# Mutating a minibinder against a Gp6-like head-tail connector protein

The starting design was a 72-residue minibinder that laid two helices against the Gp6-like head-tail connector protein from Halobacteroidaceae.

Starting design: SIRLIKRTIPALIFDEKYLEKLYKKEEEVIKKAEETGDYSEETQKLLKKIKNYIRKTKKRIKLSERILKKNQ

Target: MEYITLAEAKSYITFLDETDTSFDGKLNPIVAGVNSKIAKGTNESIRDDELHLLACEWVEWKFSSIPGVDKLKEDDVTKEYNLNGKGIPVEFANIMASYIEPEPEPDDNEMTVTLI

Predicted complex (target, then binder):
């Protein structure tokens, strides 16, 4: 399952020229890794707009972490993420977990969003 | 879906702030070039790079706006 292609990743990353192929060798493993992690984390869920956007953000985050990429950026383009114990942004892990459909909390009859 | 909207709004705000910074950087580079007379190939390449980043950031803002309109 491809949640993102190399071409889609290059189109998404604002500080990278789509026609520049010099980073393809570094981007390809990142794209493949992100696709594999989303597939595993969602139990092979079918790609939708949310999983595509997740893949875009994840590839950009990993690409931004490569030494030397700082020369491509102008000012503060790095988004900050809180990482879980596996080194994955908590936001990304939470999105993927929602595709596995965890069991409801015991208070199923209450319409409270934050107390579950 | 509402989760997609909730994620898209902060992404849009981030990109709008980045676009503002890019315009300020472009203006700064032009102003410095005028003050020093430095219209070298290096300066022109930097301006072209900033303009390309502006173009891509605008494109991503439009994508976010389409997502928000589609999911209202």
């Amino acid at each position: 399952m491809e949640y993102i292609t190399l071409a889609e990743a290059k189109s998404y990353i604002t500080f990278l020229d789509e026609t520049d192929t010099s980073f393809d060798g570094k981007l390809n493993p990142i794209v493949a890794g992100v696709n594999s992690k989303i597939a595993k984390g969602t139990n092979e869920s079918i790609r939708d707009d949310e999983l595509h956007l997740l893949a875009c953000e994840w590839v950009e985050w990993k690409f931004s972490s490569i030494p030397g990429v700082d020369k491509l950026k102008e000012d503060d383009v790095t988004k900050e993420y809180n990482l879980n114990g596996k080194g994955i942004p908590v936001e990304f892990a939470n999105i993927m977990a929602s595709y596995i459909e965890p069991e409801p909390e015991p208070d199923d009859n209450e319409m409270t969003v934050t107390l579950i | 879906s509402i989760r997609l909207i909730k994620r898209t709004i902060p992404a849009l705000i981030f990109d709008e702030k980045y676009l503002e910074k890019l315009y300020k950087k472009e203006e700064e580079v032009i102003k410095k070039a005028e003050e020093t007379g430095d219209y070298s190939e290096e300066t022109q390449k930097l301006l072209k790079k900033i303009k390309n980043y502006i173009r891509k950031t605008k494109k991503r803002i439009k994508l976010s706006e389409r997502i928000l309109k589609k999911n209202q």

On the binder's first helix, Arg3 and Arg7 faced an acidic patch around target Glu50, while Phe14 and Tyr18 rested on target Val77. The second helix presented Tyr53, Lys56 and Arg60 to the target's helix end and loop running from Lys10 to Glu18. All structures and binding changes described here are computational predictions, not experimental observations.

1. The first trial combined p.Arg55Glu and p.Lys56Leu, and computed binding fell sharply. Arg55 had formed a salt bridge with target Glu18, and Lys56 had hydrogen-bonded to the backbone of target Lys10, Ile13 and Leu16. No reliable pose emerged, plausibly because glutamate repels Glu18 and a leucine side chain cannot donate hydrogen bonds.

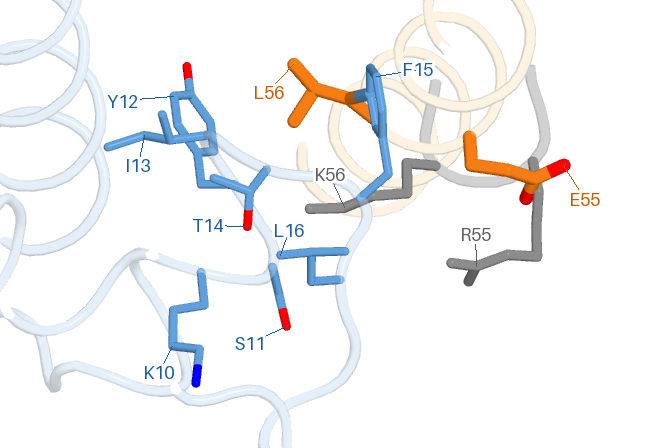
Binder mutations p.Arg55Glu and p.Lys56Leu beside target Lys10 to Leu16, with old side chains gray, new ones orange and target residues blue. In every panel, a dashed line is a polar contact in that particular model; the text follows the consensus of the predictions, so the two can differ.

2. With p.Arg3Ala and p.Tyr53Lys, the design ranked far worse than the current lead, still the starting sequence. Arg3 had engaged target Glu50 and Ser98, while Tyr53 lay against target Phe15 and Leu72 to Glu74. The variant could not be placed confidently, perhaps because both helices lost support.

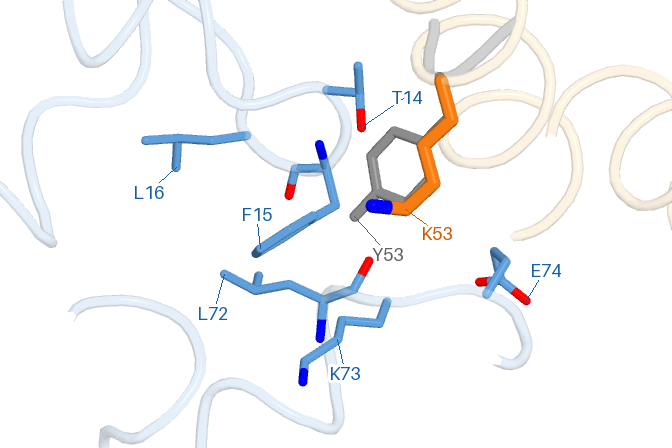
The p.Tyr53Lys site, overlaid on the earlier pose, near target Phe15, Leu72 and Glu74.

3. Pairing p.Lys25His with p.Arg60Tyr made the modelled interface deteriorate badly. Lys25 had only grazed target Glu74, whereas Arg60 bonded to the backbone of target Tyr12 and paired with target Glu60. That makes the lost arginine the likelier cause, although the mutations were not separated and the new pose was uncertain.

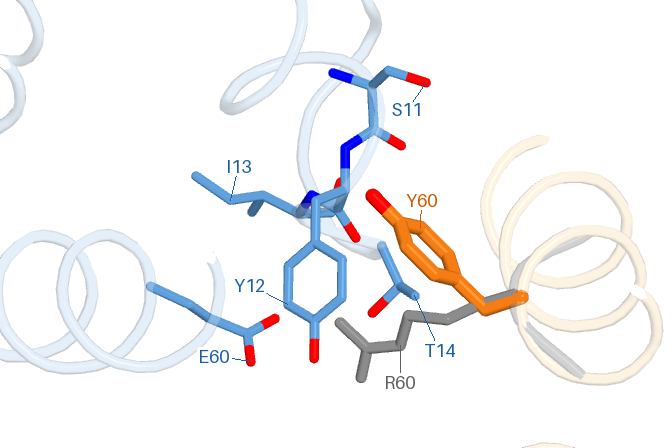
Target Tyr12, Thr14 and Glu60 around p.Arg60Tyr, superimposed on the earlier pose.

4. The variant carrying p.Arg3Lys and p.Lys49Phe was far inferior by the score and had no dependable pose. Lysine keeps the charge of Arg3 but may not bridge target Glu50 and Ser98 as a guanidinium group can. Phenylalanine lacks the amine with which Lys49 could bond to the backbone of target Lys71.

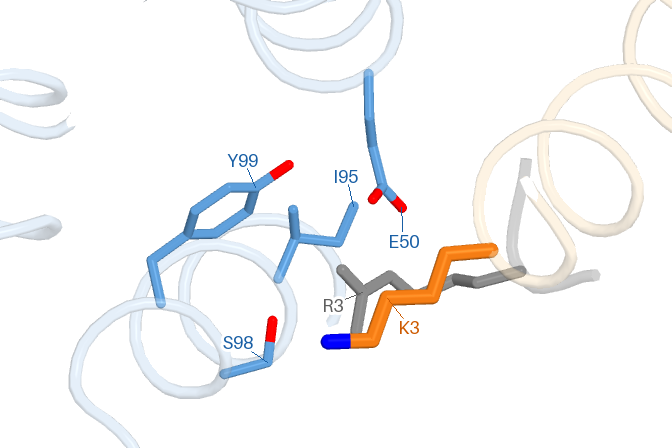
An overlay of p.Arg3Lys on the earlier pose, with target Glu50, Ile95 and Ser98.

5. After p.Arg7Val and p.Arg60Leu, computed binding went down steeply. Arg7 had formed salt bridges with target Glu50, Glu57 and Glu91, and Arg60 with target Glu60. Shorter, uncharged side chains would leave those carboxylates without these partners, which may explain why no convincing complex formed.

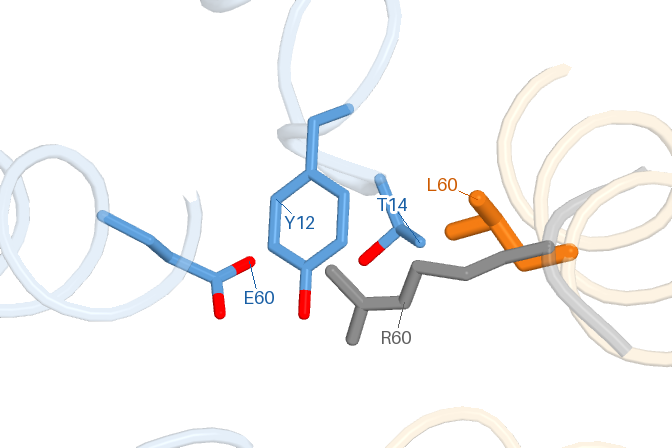
The p.Arg60Leu site, set on the earlier pose, facing target Tyr12, Thr14 and Glu60.

6. Next came p.Leu4Phe with p.Arg7Met, which ranked much worse. Both original residues had contacted target Glu50. Methionine offers length without charge, and phenylalanine might crowd the site, but the variant's placement was too uncertain to distinguish these explanations.

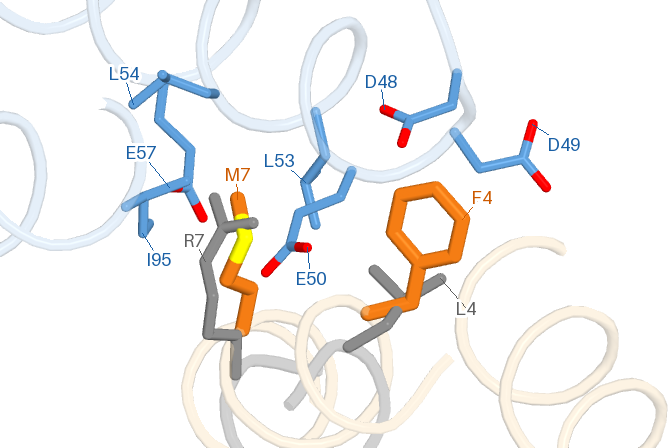
Mutations p.Leu4Phe and p.Arg7Met, mapped onto the earlier pose, near target Glu50, Leu53 and Glu57.

7. Introducing p.Leu4Ile and p.Tyr18Lys left computed binding essentially unchanged. Ile4 still touched target Glu50 and added target Asp49, while Lys18 kept the contact with target Val77. Elsewhere, Lys25 paired with target Glu74 and Leu63 met target Tyr12. These additions brought no clear advantage, and neither mutation was kept.

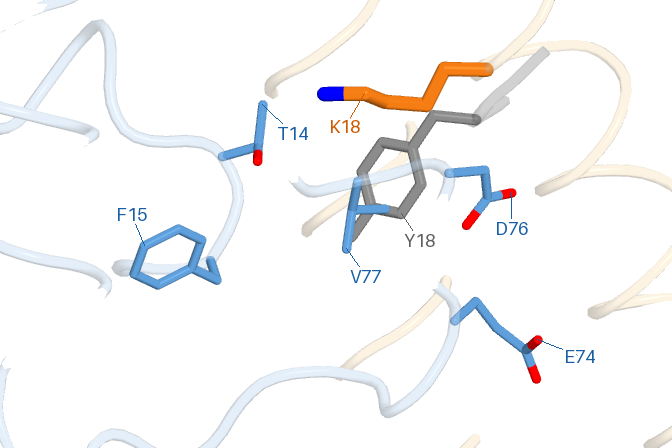
The p.Tyr18Lys site with target Thr14, Glu74 and Val77.

8. With p.Lys6Met and p.Arg7Phe, the modelled interface deteriorated severely, leaving no trustworthy pose. Lys6 had made no persistent target contact, while Arg7 had sat among the target's glutamates. Removing neighbouring positive charges beside an acidic surface may have been costly, but neither mutation can be blamed alone.

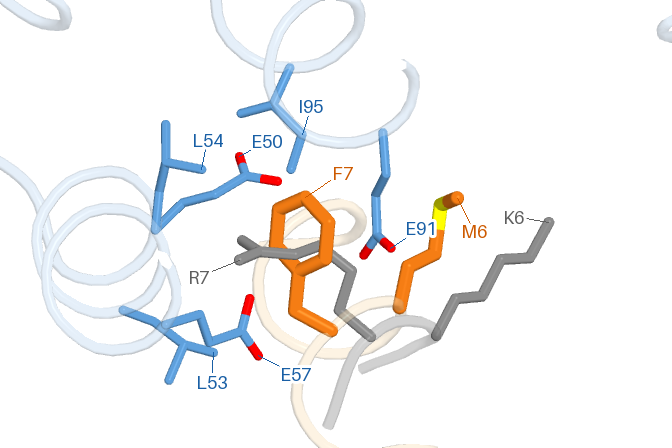
Target Glu50, Glu57 and Glu91 beside p.Lys6Met and p.Arg7Phe, overlaid on the earlier pose.

9. The combination of p.Leu4Asn and p.Arg60Met proved greatly inferior by the score. Asparagine made the side chain resting on target Glu50 more polar, and methionine could not reproduce the salt bridge from Arg60 to target Glu60. Either could have mattered, as the new contacts could not be assigned reliably.

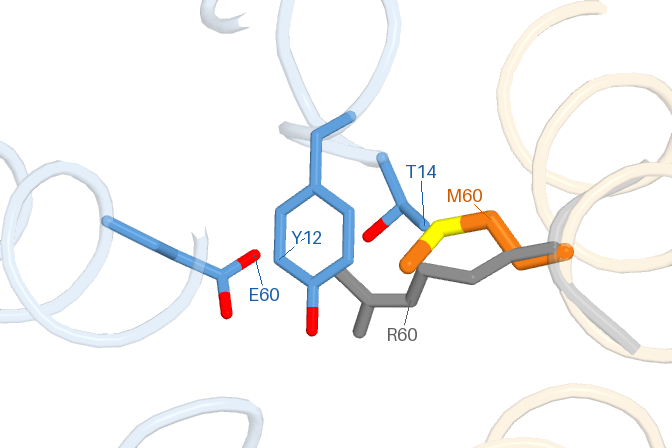
An overlay of p.Arg60Met on the earlier pose, with target Tyr12, Thr14 and Glu60.

10. After p.Ala11Leu and p.Tyr53Met, computed binding went up substantially. Ala11 had scarcely reached target Lys79, whereas Leu11 settled against target Leu53 and Glu57, probably filling spare space. Met53 retained contact with target Phe15 and Glu74 but lost the backbone hydrogen bond to target Leu72, which Lys49 now supplied. Tyr18 and Leu46 gained contacts with target Asp75 and Glu74, respectively, although Arg7 lost its salt bridges to target Glu50 and Glu57. Both mutations entered the current lead, their separate contributions unresolved.

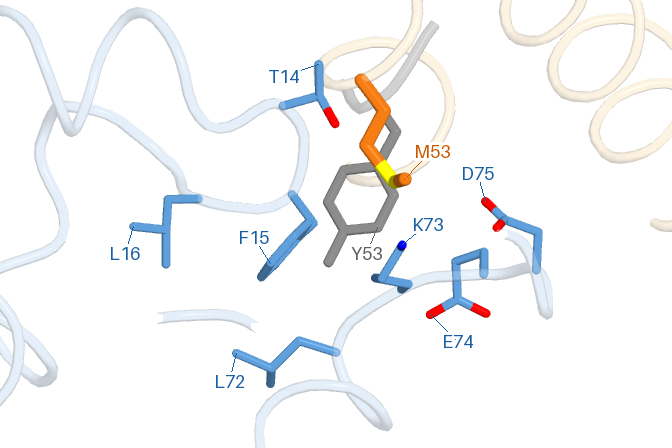
The p.Tyr53Met site among target Phe15, Leu72 and Glu74.

11. Adding p.Arg7Phe and p.Tyr18Leu gave a design that ranked far below the current lead. Arg7 had been lying against target Leu53, Leu54 and Ile95 while pairing with target Glu91. Tyr18 had hydrogen-bonded to target Asp75, which leucine's side chain cannot do. Losing these polar contacts together may explain the lack of a settled pose.

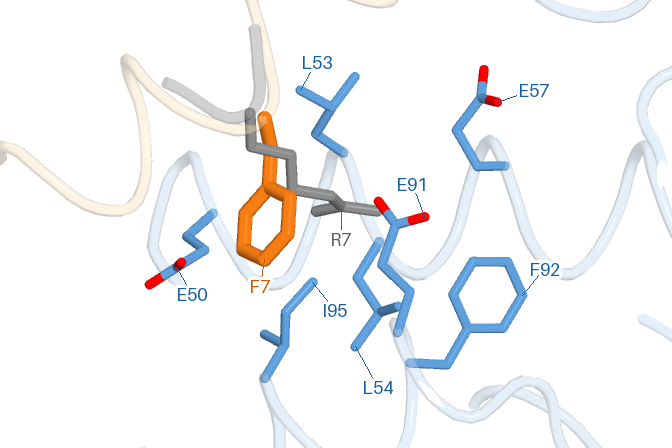
Mutation p.Arg7Phe, superimposed on the earlier pose, near target Leu53, Glu91 and Ile95.

12. Mutations p.Arg55Gln and p.Lys56Pro sent computed binding sharply down, with no credible pose. Glutamine removed the charge that paired with target Glu18. Proline removed the amine that had bonded to the target's backbone, and probably also disturbed the binder's second helix.

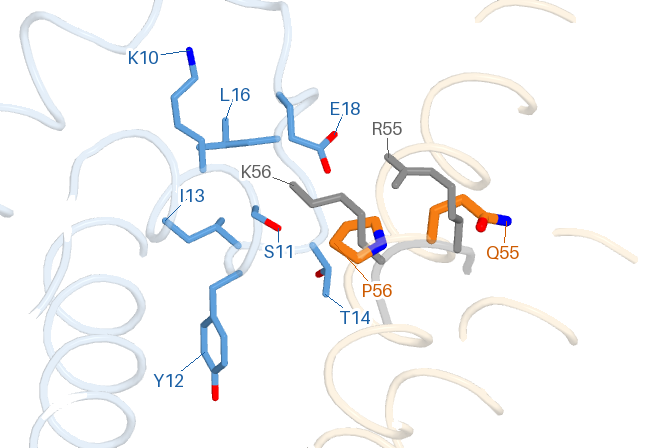
Target Lys10, Ile13, Leu16 and Glu18 around p.Arg55Gln and p.Lys56Pro, set on the earlier pose.

13. With p.Arg7Phe and p.Pro10Lys, the modelled interface improved. Phe7 exchanged the arginine's salt bridge for packing against target Glu57, Glu91, Phe92 and Ile95. Pro10 had made no steady contact and binder Lys10 only brushed target Glu91, but replacing proline may have regularized the helix while restoring a positive charge. Since trial 11 put the same phenylalanine into the same design, the accompanying mutation evidently mattered. Both changes joined the current lead.

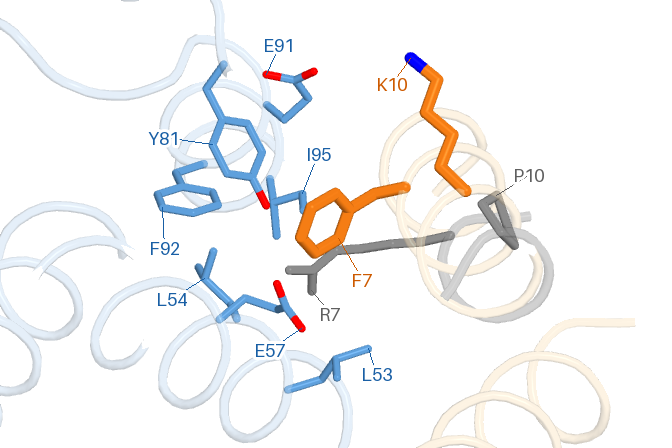
Mutations p.Arg7Phe and p.Pro10Lys beside target Glu57, Glu91, Phe92 and Ile95.

14. The variant with p.Lys49Phe and p.Lys56Gln was markedly inferior by the score. Phe49 still touched target Phe15 but gave up the bond to target Leu72 and the salt bridge to target Glu74. Gln56 hydrogen-bonded to target Ser11 and Glu18 instead of the backbone of target Lys10, Ile13 and Leu16. Met53 also slipped off target Phe15, and new salt bridges elsewhere apparently did not compensate.

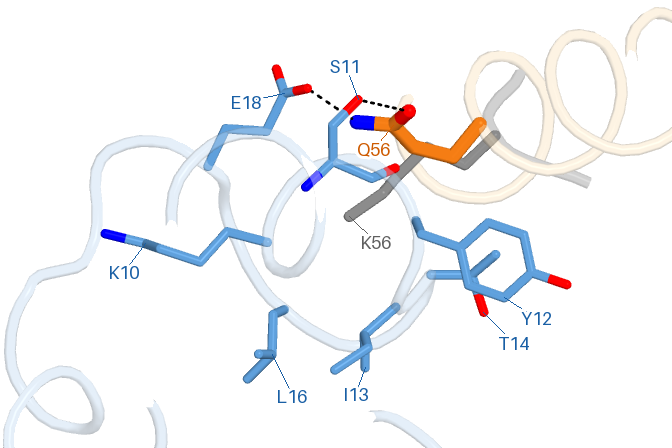
The p.Lys56Gln site with target Ser11, Thr14 and Glu18.

15. Combining p.Leu46Glu and p.Lys56Glu lowered computed binding greatly. Glu46 lost the leucine's contact with target Glu74. Glu56 bonded to target Ser11 but forfeited the lysine's backbone bonds and sat close to target Glu18, whose salt bridge with Arg55 disappeared. Repulsion between acidic groups probably contributed.

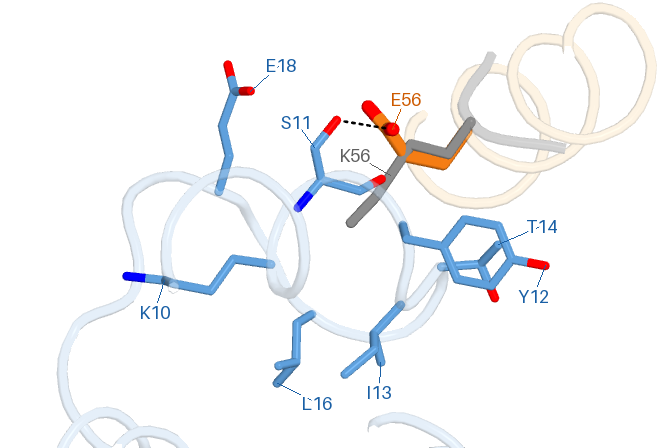
Target Ser11, Thr14 and Glu18 surrounding p.Lys56Glu.

16. With p.Met53Phe and p.Ile67Gly, the design ranked far worse and could not be positioned reliably. Met53 had nestled against target Thr14, Phe15 and Glu74, and Ile67 against target Asp49, Glu50 and Leu53. Glycine would remove the latter packing and could loosen the helix. Phenylalanine might fit less readily than methionine, although tyrosine had been accommodated there earlier.

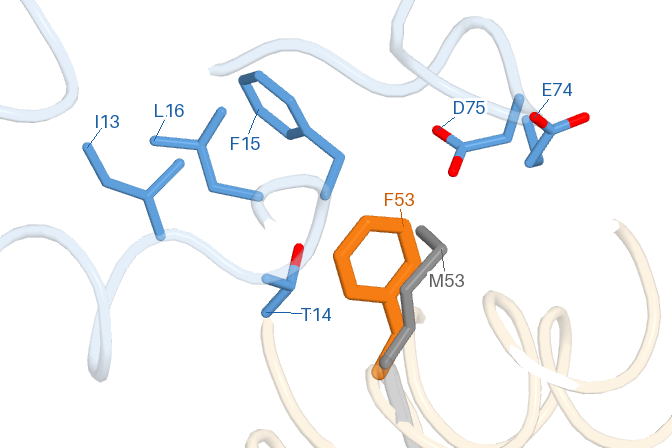
An overlay of p.Met53Phe on the earlier pose, with target Thr14, Phe15 and Glu74.

The best design came from trial 13 and carried p.Arg7Phe, p.Pro10Lys, p.Ala11Leu and p.Tyr53Met. It ranked far better than the start and had a confidently predicted interface.

Final design: SIRLIKFTIKLLIFDEKYLEKLYKKEEEVIKKAEETGDYSEETQKLLKKIKNMIRKTKKRIKLSERILKKNQ

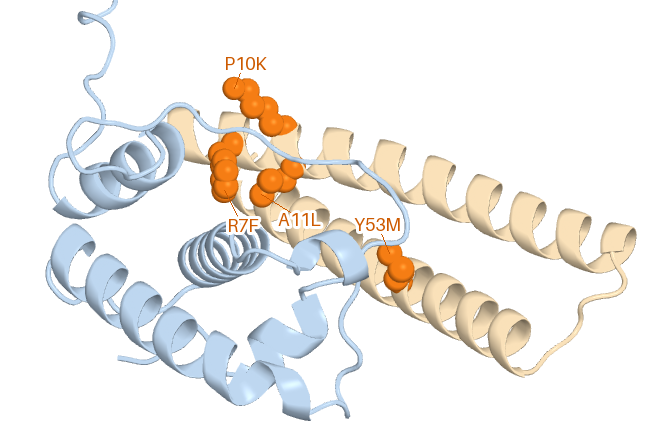
The whole final complex, with the target pale blue, the binder pale orange and side chains differing from the start as orange spheres.

For this target, the predictions favor hydrophobic packing along the binder's first helix: Phe7 against target Phe92 and Ile95, Leu11 against target Leu53, and Phe14 and Tyr18 over target Val77. Because mutations came in pairs, the support is for Leu11 together with Met53, and for Phe7 only alongside binder Lys10.

On the second helix, they favor a flexible Met53 beside target Phe15, surrounded by long, positively charged side chains. Lys49, Lys56 and Arg60 bonded to the target's backbone, while Lys49, Arg55 and Arg60 paired with its glutamates. Every variant replacing any of these basic residues ranked far worse, though each carried two mutations. The predictions therefore favor keeping them, preserving the packing at Ile67, and avoiding acidic residues near target Glu18 and Glu74 or helix-breaking proline and glycine on this face.